Target, an HPF/RaiA family ribosome-associated protein from a Phycisphaerae bacterium (possibly one domain of it): MIRLEPGNVLLKPSHRRQLMSWMRRSQRLGNRLGAFDLTLSLHRSGRHYEASAQVRDSAGDFTCRSRKSRFQSALKDLAWSLSTRLHEQRRQAAG

Starting binder, a nanobody (VHH): QVQLVESGGGLVQAGGSLRLSCAASGFTIKKYNVYWYRQAPGKEREWVAAISYDGGYTEYADSVKGRFTISRDNAKNTVYLQMNSLKPEDTAVYYCYVTGSRSYWGQGTQVTVSA

Modelled complex:
């Protein structure tokens, strides 16, 4: 299951579509039937954007966070962190 | 039952004003960012304005900046779009939209601006 919680961040349609596409691809990378939950939460505080990705799956749960002055930078940072953690998690599960 | 109902549309001469309302029932609009969209005949639905759930942030399409104002009244569970200096190009069906863990469209209200 994937869930987007936009908070007080105003998402233009193109950005929402990009986020949903990215979340679906991240779920595919997780490669876990029925147990993979991904929640993306957004919040704007002054001139900063905060983004967090919470993953729950059969291997456990974890959260990645980013805080940047630009929305796209926060998303790129979060995407990198999430990808890194998913690869680490898969490596550990294989070991 | 969850609904978004737009009202306040109509026929108005160019240069005139209208105020659209988007009333929520079955849920509390206070927890949602709210967007206004419009769709003219033969065109894609386009974004017009948005307001954050806390009212701290608003955004407008370039074509309406300075003429349209979005606001919210959480006590009335309603969001408004004040449209001033209307042009024939503003003629469209106007929809409100909420999104979050749940997304919902209203059924629309017609705005017609005559030359």
């Amino acid at each position: 299951m994937i869930r987007l919680e936009p908070g007080n961040v105003l998402l233009k349609p193109s950005h929402r579509r990009q986020l949903m596409s990215w979340m679906r691809r991240s779920q595919r990378l997780g490669n876990r039937l029925g147990a993979f939950d991904l929640t993306l939460s957004l919040h704007r505080s002054g001139r900063h954007y905060e983004a967090s990705a919470q993953v729950r799956d059969s291997a456990g749960d974890f959260t990645c966070r980013s805080r940047k002055s630009r929305f796209q930078s926060a998303l790129k940072d979060l995407a990198w962190s999430l990808s890194t953690r998913l690869h680490e998690q898969r490596r550990q599960a294989a070991g | 039952q969850v609904q978004l109902v737009e009202s306040g549309g109509g026929l108005v001469q160019a240069g005139g004003s209208l105020r659209l309302s988007c009333a929520a029932s079955g849920f509390t609009i206070k927890k949602y960012n709210v967007y206004w969209y419009r769709q003219a005949p033969g065109k894609e639905r386009e974004w017009v304005a948005a307001i954050s759930y806390d009212g701290g942030y608003t955004e407008y399409a370039d074509s309406v900046k300075g003429r349209f104002t979005i606001s919210r009244d959480n006590a009335k569970n309603t969001v408004y779009l004040q449209m001033n200096s209307l042009k024939p190009e503003d003629t469209a069906v106007y929809y409100c939209y909420v999104t979050g863990s749940r997304s919902y469209w209203g059924q629309g209200t017609q705005v017609t601006v005559s030359a």

The site centred on the target loop from P6 to K12, with the helix residue P13 on one side and the strand residue R44 and loop residue G46 nearby. Residues were numbered sequentially along each chain, without an antibody numbering scheme. All structures and outcomes described here were computed from models of the interface, and none was measured.

In the starting binder, N33 of CDR1 hydrogen-bonded to the backbone of target G7 and V9. It also lay against target L10, as did A50, S52 and E59 of CDR2. Binder S52, Y53 and D54 gathered around target N8, while Y57 reached R44 and G46. The framework residues W47 and Y37 met target K12 and P13, respectively.

For S101T in CDR3, the predicted outcome was a gain of affinity. The serine had only grazed target R3 and L4, whereas the threonine rested against R3 and formed a backbone-to-backbone hydrogen bond with L4. Its branched side chain favors an extended backbone, which may have encouraged this pairing. Elsewhere, binder Y35 gained contact with target L11, and T99 and G100 made new contacts with R16 in the target helix. Binder S52 lost contact with L10, and D54 lost its hydrogen bond to N8. This mutant became the current lead.

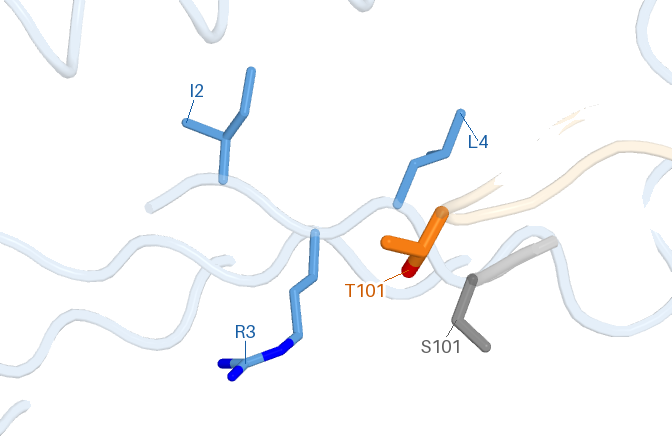
S101T near target I2, R3 and L4, with the old side chain in gray, the new one in orange and target residues in blue. Dashes in these pictures mark polar contacts in a single prediction; the description keeps to bonds found in a majority of the models.

Binding after N33Q + Y53S was predicted to be greatly reduced, and the mutant could not be placed reliably on the target. Binder N33 in CDR1 had held the backbone of target G7 and V9, and Y53 in CDR2 had covered G7 and N8. Glutamine carries the amide one carbon farther out, and serine offers none of the ring's surface. Either change could have loosened the hold on the loop, and the lead was kept.

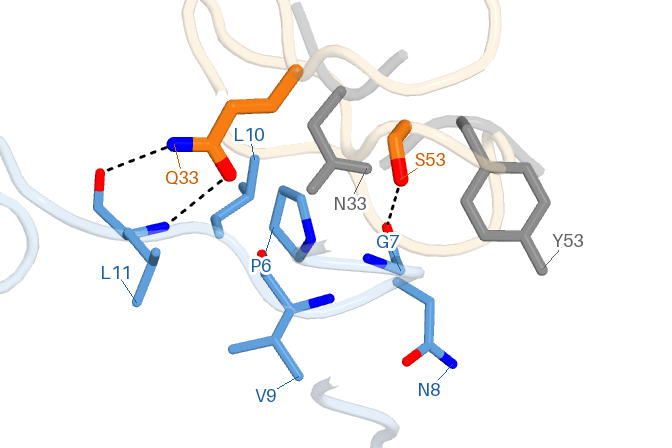
N33Q + Y53S beside the target loop from P6 to L11.

The G100F mutant had lower predicted affinity than the current lead and was dropped. The backbone of this CDR3 glycine had hydrogen-bonded to target R16, which the phenylalanine only brushed. The hydrogen bonds from binder T101 to L4 and from S103 to R16 also disappeared, although W47 gained contact with K12. CDR3 may have needed the small size or flexibility of glycine to sit against the target.

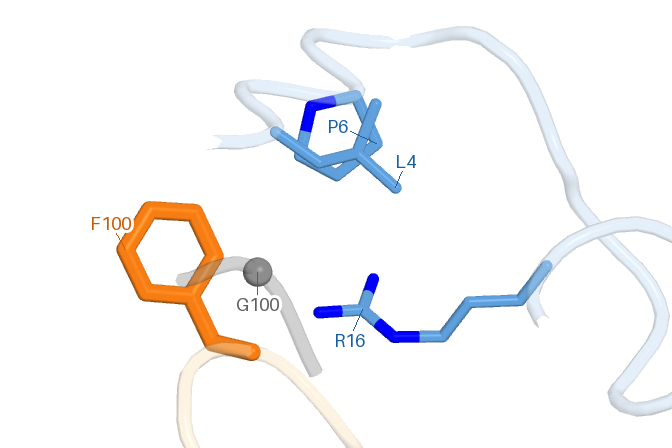
G100F with target L4, P6 and R16.

For K31R in CDR1, the prediction was essentially no change in affinity. Neither lysine nor arginine made lasting contact with the target, and the swap preserved the positive charge. Binder Y35 lost its contact with target L11, apparently at little cost. The lead retained K31.

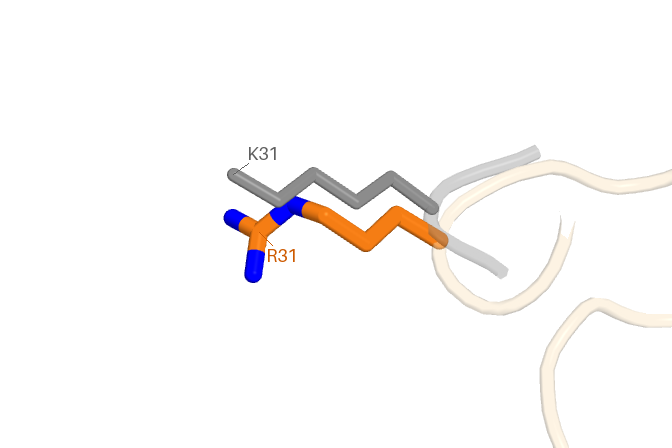
K31R, with no target residue close enough to be drawn.

Modelled binding fell sharply after A50W + E59Q, which yielded no dependable complex and was discarded. Both CDR2 residues had lain against target L10. Tryptophan may have been too bulky for the space that alanine occupied, while glutamine removed a negative charge near target K12 and R44. The two effects could not be separated.

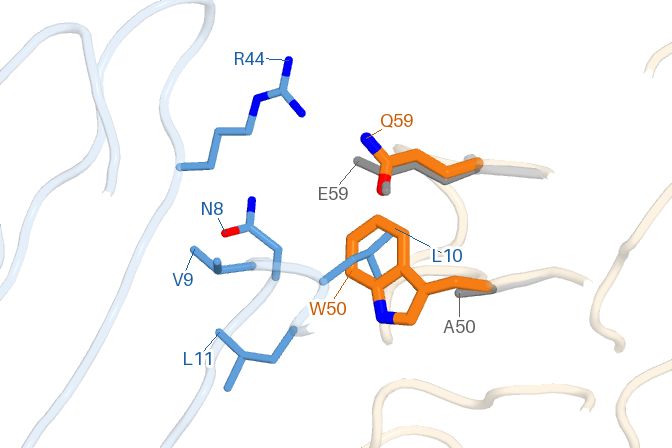
A50W + E59Q laid onto the earlier design's pose, near target N8 to L11 and R44.

The Y53E mutant had far lower predicted affinity than the current lead, and its position on the target was uncertain. The CDR2 tyrosine had lain over target G7 and N8. Glycine leaves the backbone exposed to a flat ring, and a flexible, charged glutamate was probably a poor substitute for that surface. This reading also fitted the earlier double mutant containing Y53S. The tyrosine stayed.

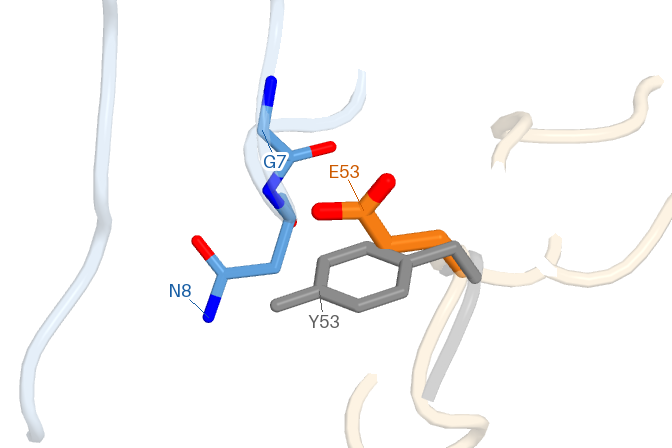
Y53E laid onto the earlier design's pose, beside target G7 and N8.

For S52R in CDR2, the predicted outcome was a large loss of affinity, with no credible binding arrangement. The serine had sat against target N8, close to L10. A long arginine probably could not fit there, and its charge would have been near that of target R44. The swap was not carried forward.

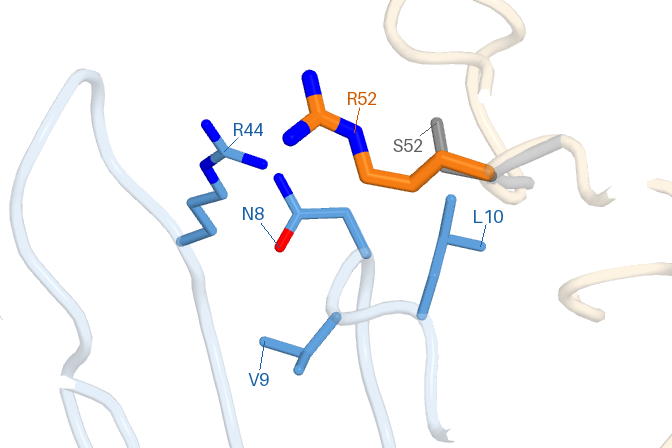
S52R laid onto the earlier design's pose, near target N8, V9, L10 and R44.

Binding after S52N + Y57R in CDR2 was also predicted to be much weaker, and no trustworthy complex emerged. Binder S52 had touched target N8, while Y57 had lain against N8 and R44 and hydrogen-bonded to the backbone of G46. The mutant enlarged the first residue and replaced the second with a positive side chain facing a target arginine. Either could have been responsible, and both swaps were set aside.

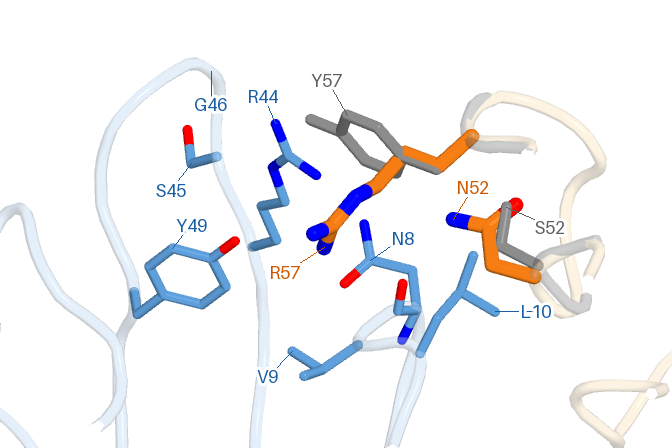
S52N + Y57R laid onto the earlier design's pose, near target N8 to L10 and R44 to G46.

The D54N + Y57R mutant fell far below the current lead in predicted affinity and could not be positioned with confidence. Binder D54 had been only marginally in contact with target N8 in the lead, so the loss of the Y57 contacts seemed the likelier cause. However, both swaps made CDR2 more positive near target R44, and neither was tested alone. The lead was unchanged.

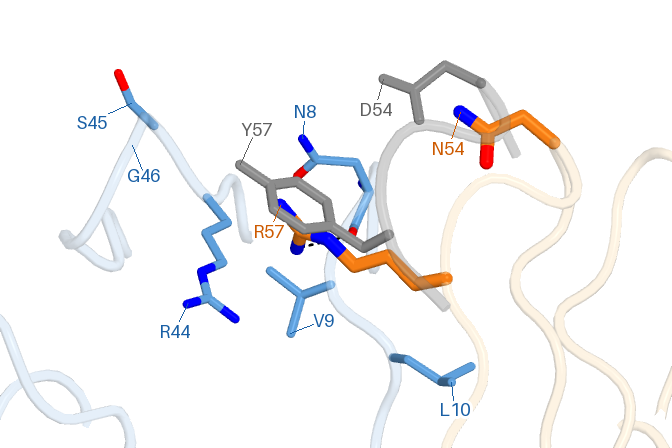
D54N + Y57R with target N8 to L10 and R44 to G46.

For N33L in CDR1, a large loss of affinity was predicted, and the model settled on no reliable complex. Leucine is close to asparagine in size and might have suited target L10, but its side chain cannot hydrogen-bond to the backbone of G7 and V9. Together with the mutant containing N33Q, this suggested a need for an amide at the right reach. N33 was retained.

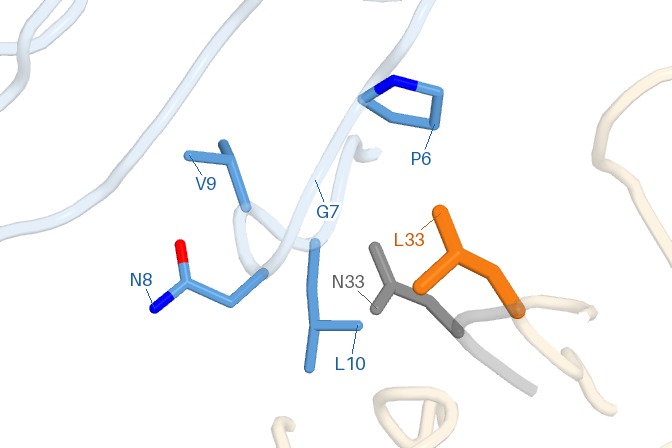
N33L beside the target loop from P6 to L10.

Computed binding dropped steeply after Y57V in CDR2, again without a well-defined complex, and the swap was rejected. Valine lacks both the ring that had met target N8 and R44 and the hydroxyl suited to bonding with the G46 backbone. Because it added no charge, the result implied that losing the tyrosine could by itself have accounted for both Y57R mutants.

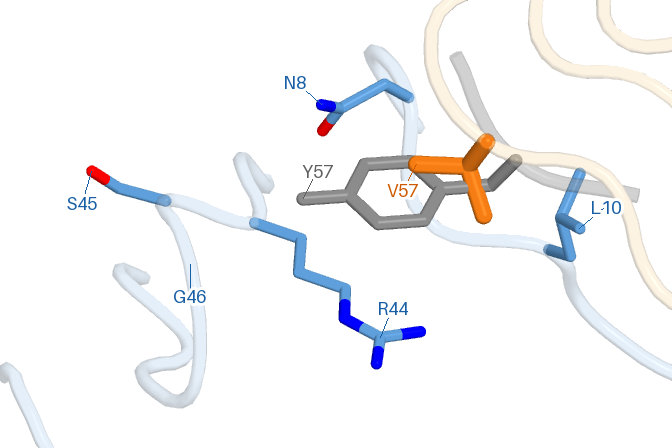
Y57V with target N8, L10 and R44 to G46.

The T99E + S103D mutant in CDR3 had higher predicted affinity and became the current lead. Binder T99 and S103 had each hydrogen-bonded to target R16. E99 now formed a salt bridge with that arginine, while D103 made no persistent contact. Binder W47 gained contacts with K12 and P13, and S52 returned to L10. Binder Y37 left P13, and the backbone hydrogen bonds from G100 to R16 and from T101 to L4 were lost. The salt bridge was a plausible source of the gain, but the paired swaps prevented a firm assignment.

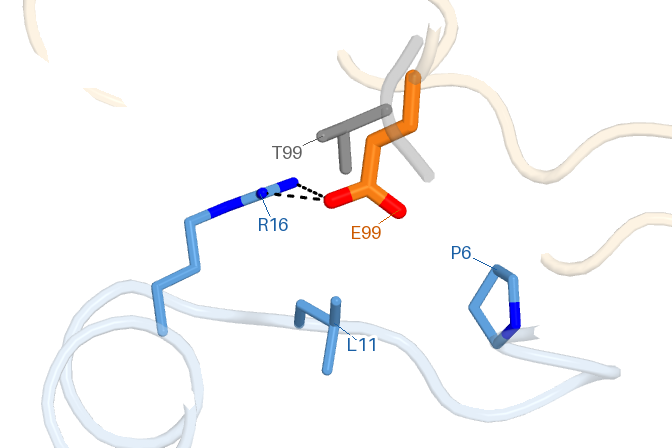
T99E with target P6, L11 and R16.

For S52N alone, the predicted outcome was a large loss of affinity, with no convincing placement on the target. In the current lead, this CDR2 serine fitted against both target N8 and L10. Even a modestly larger polar residue appeared to be too much, consistent with the crowding inferred for S52R. The serine was kept.

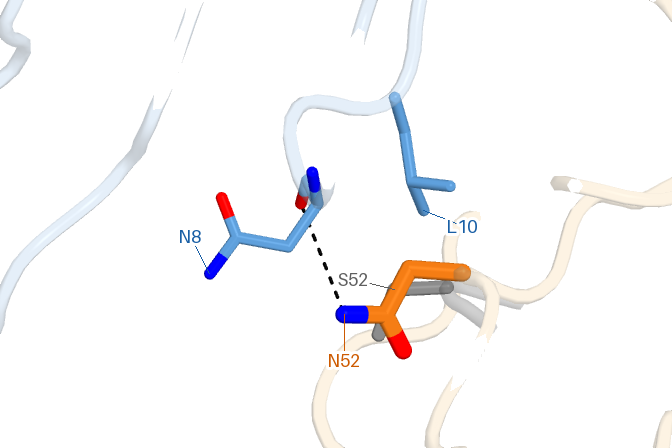
S52N beside target N8 and L10.

Binding after A50P + E99V was predicted to be greatly reduced, and the mutant was discarded. P50 in CDR2 still touched target L10, and binder Y37 regained P13. V99 in CDR3 lay against target R16 but could not form the salt bridge. Losing that charge pair may have been costly, although proline could also have distorted the binder strand at position 50.

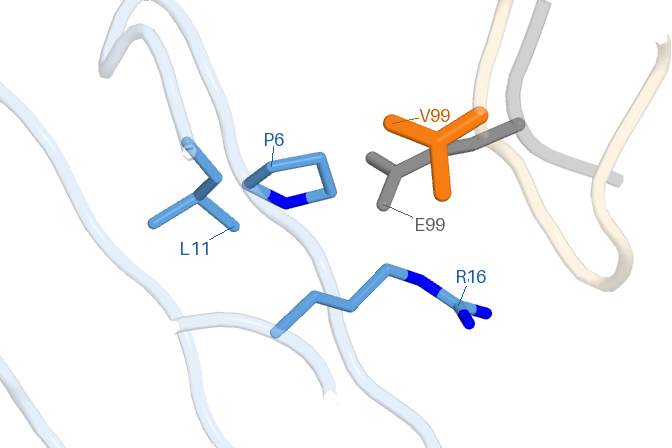
E99V with target P6, L11 and R16.

The G56R mutant in CDR2 had higher predicted affinity than the current lead and replaced it. Neither the glycine nor the arginine held a steady contact with the target, but binder E59 gained a salt bridge with target K12. The effect may have been indirect, through a shift in CDR2, although the contacts did not show how.

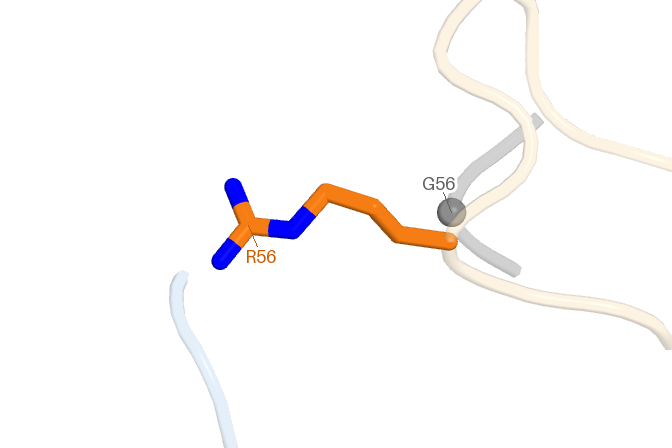
G56R, with no target residue close enough to be drawn.

For I51M in CDR2, the predicted outcome was a loss of affinity, and the swap was not kept. Both side chains only skimmed target L10, and binder E99 gained a contact with P6. These contacts did not explain the loss. The branched isoleucine may have supported CDR2 better than the more flexible methionine.

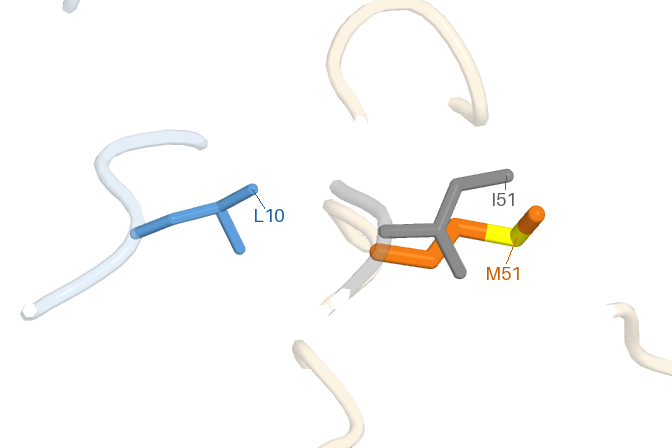
I51M near target L10.

The best design overall carried G56R + T99E + S101T + S103D. Its predicted binding was far better than that of the starting nanobody, and its interface was modelled with moderate confidence.

Final binder: QVQLVESGGGLVQAGGSLRLSCAASGFTIKKYNVYWYRQAPGKEREWVAAISYDGRYTEYADSVKGRFTISRDNAKNTVYLQMNSLKPEDTAVYYCYVEGTRDYWGQGTQVTVSA

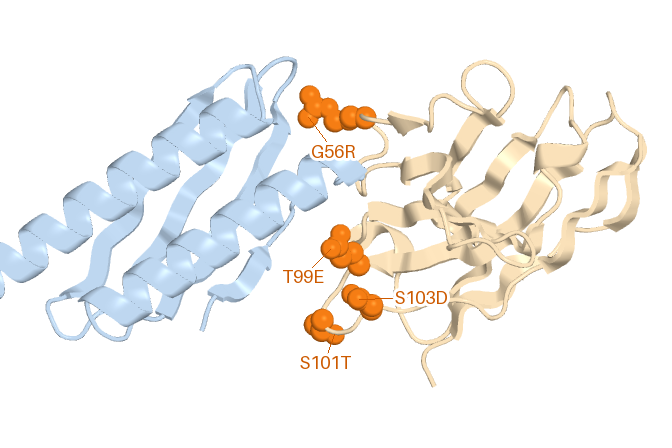
The whole final complex, with the target in pale blue, the binder in pale orange and side chains that differ from the start as orange spheres.

The predictions favored a close fit to the target loop from G7 to L11. On the binder, this meant asparagine at 33 to bond with the loop backbone, small residues at 50 and 52 beside L10, and tyrosines at 53 and 57 to cover G7, N8 and R44 and reach G46. In the final model, binder Y35 also bonded to the L11 backbone, D54 bonded to N8, and W47 lay against K12 and P13. Acidic side chains suited the surrounding positive charges, with binder E99 paired to target R16 and E59 to K12 and R44. Threonine at 101 and arginine at 56 were also favored, though neither was a main contact in the final model. The predictions argued against enlarging S52 or G100, replacing N33, Y53 or Y57, and putting methionine at 51. Bulk or proline at 50 and loss of the negative charge at 59 or 99 also appeared unfavorable, but were tested only in double mutants.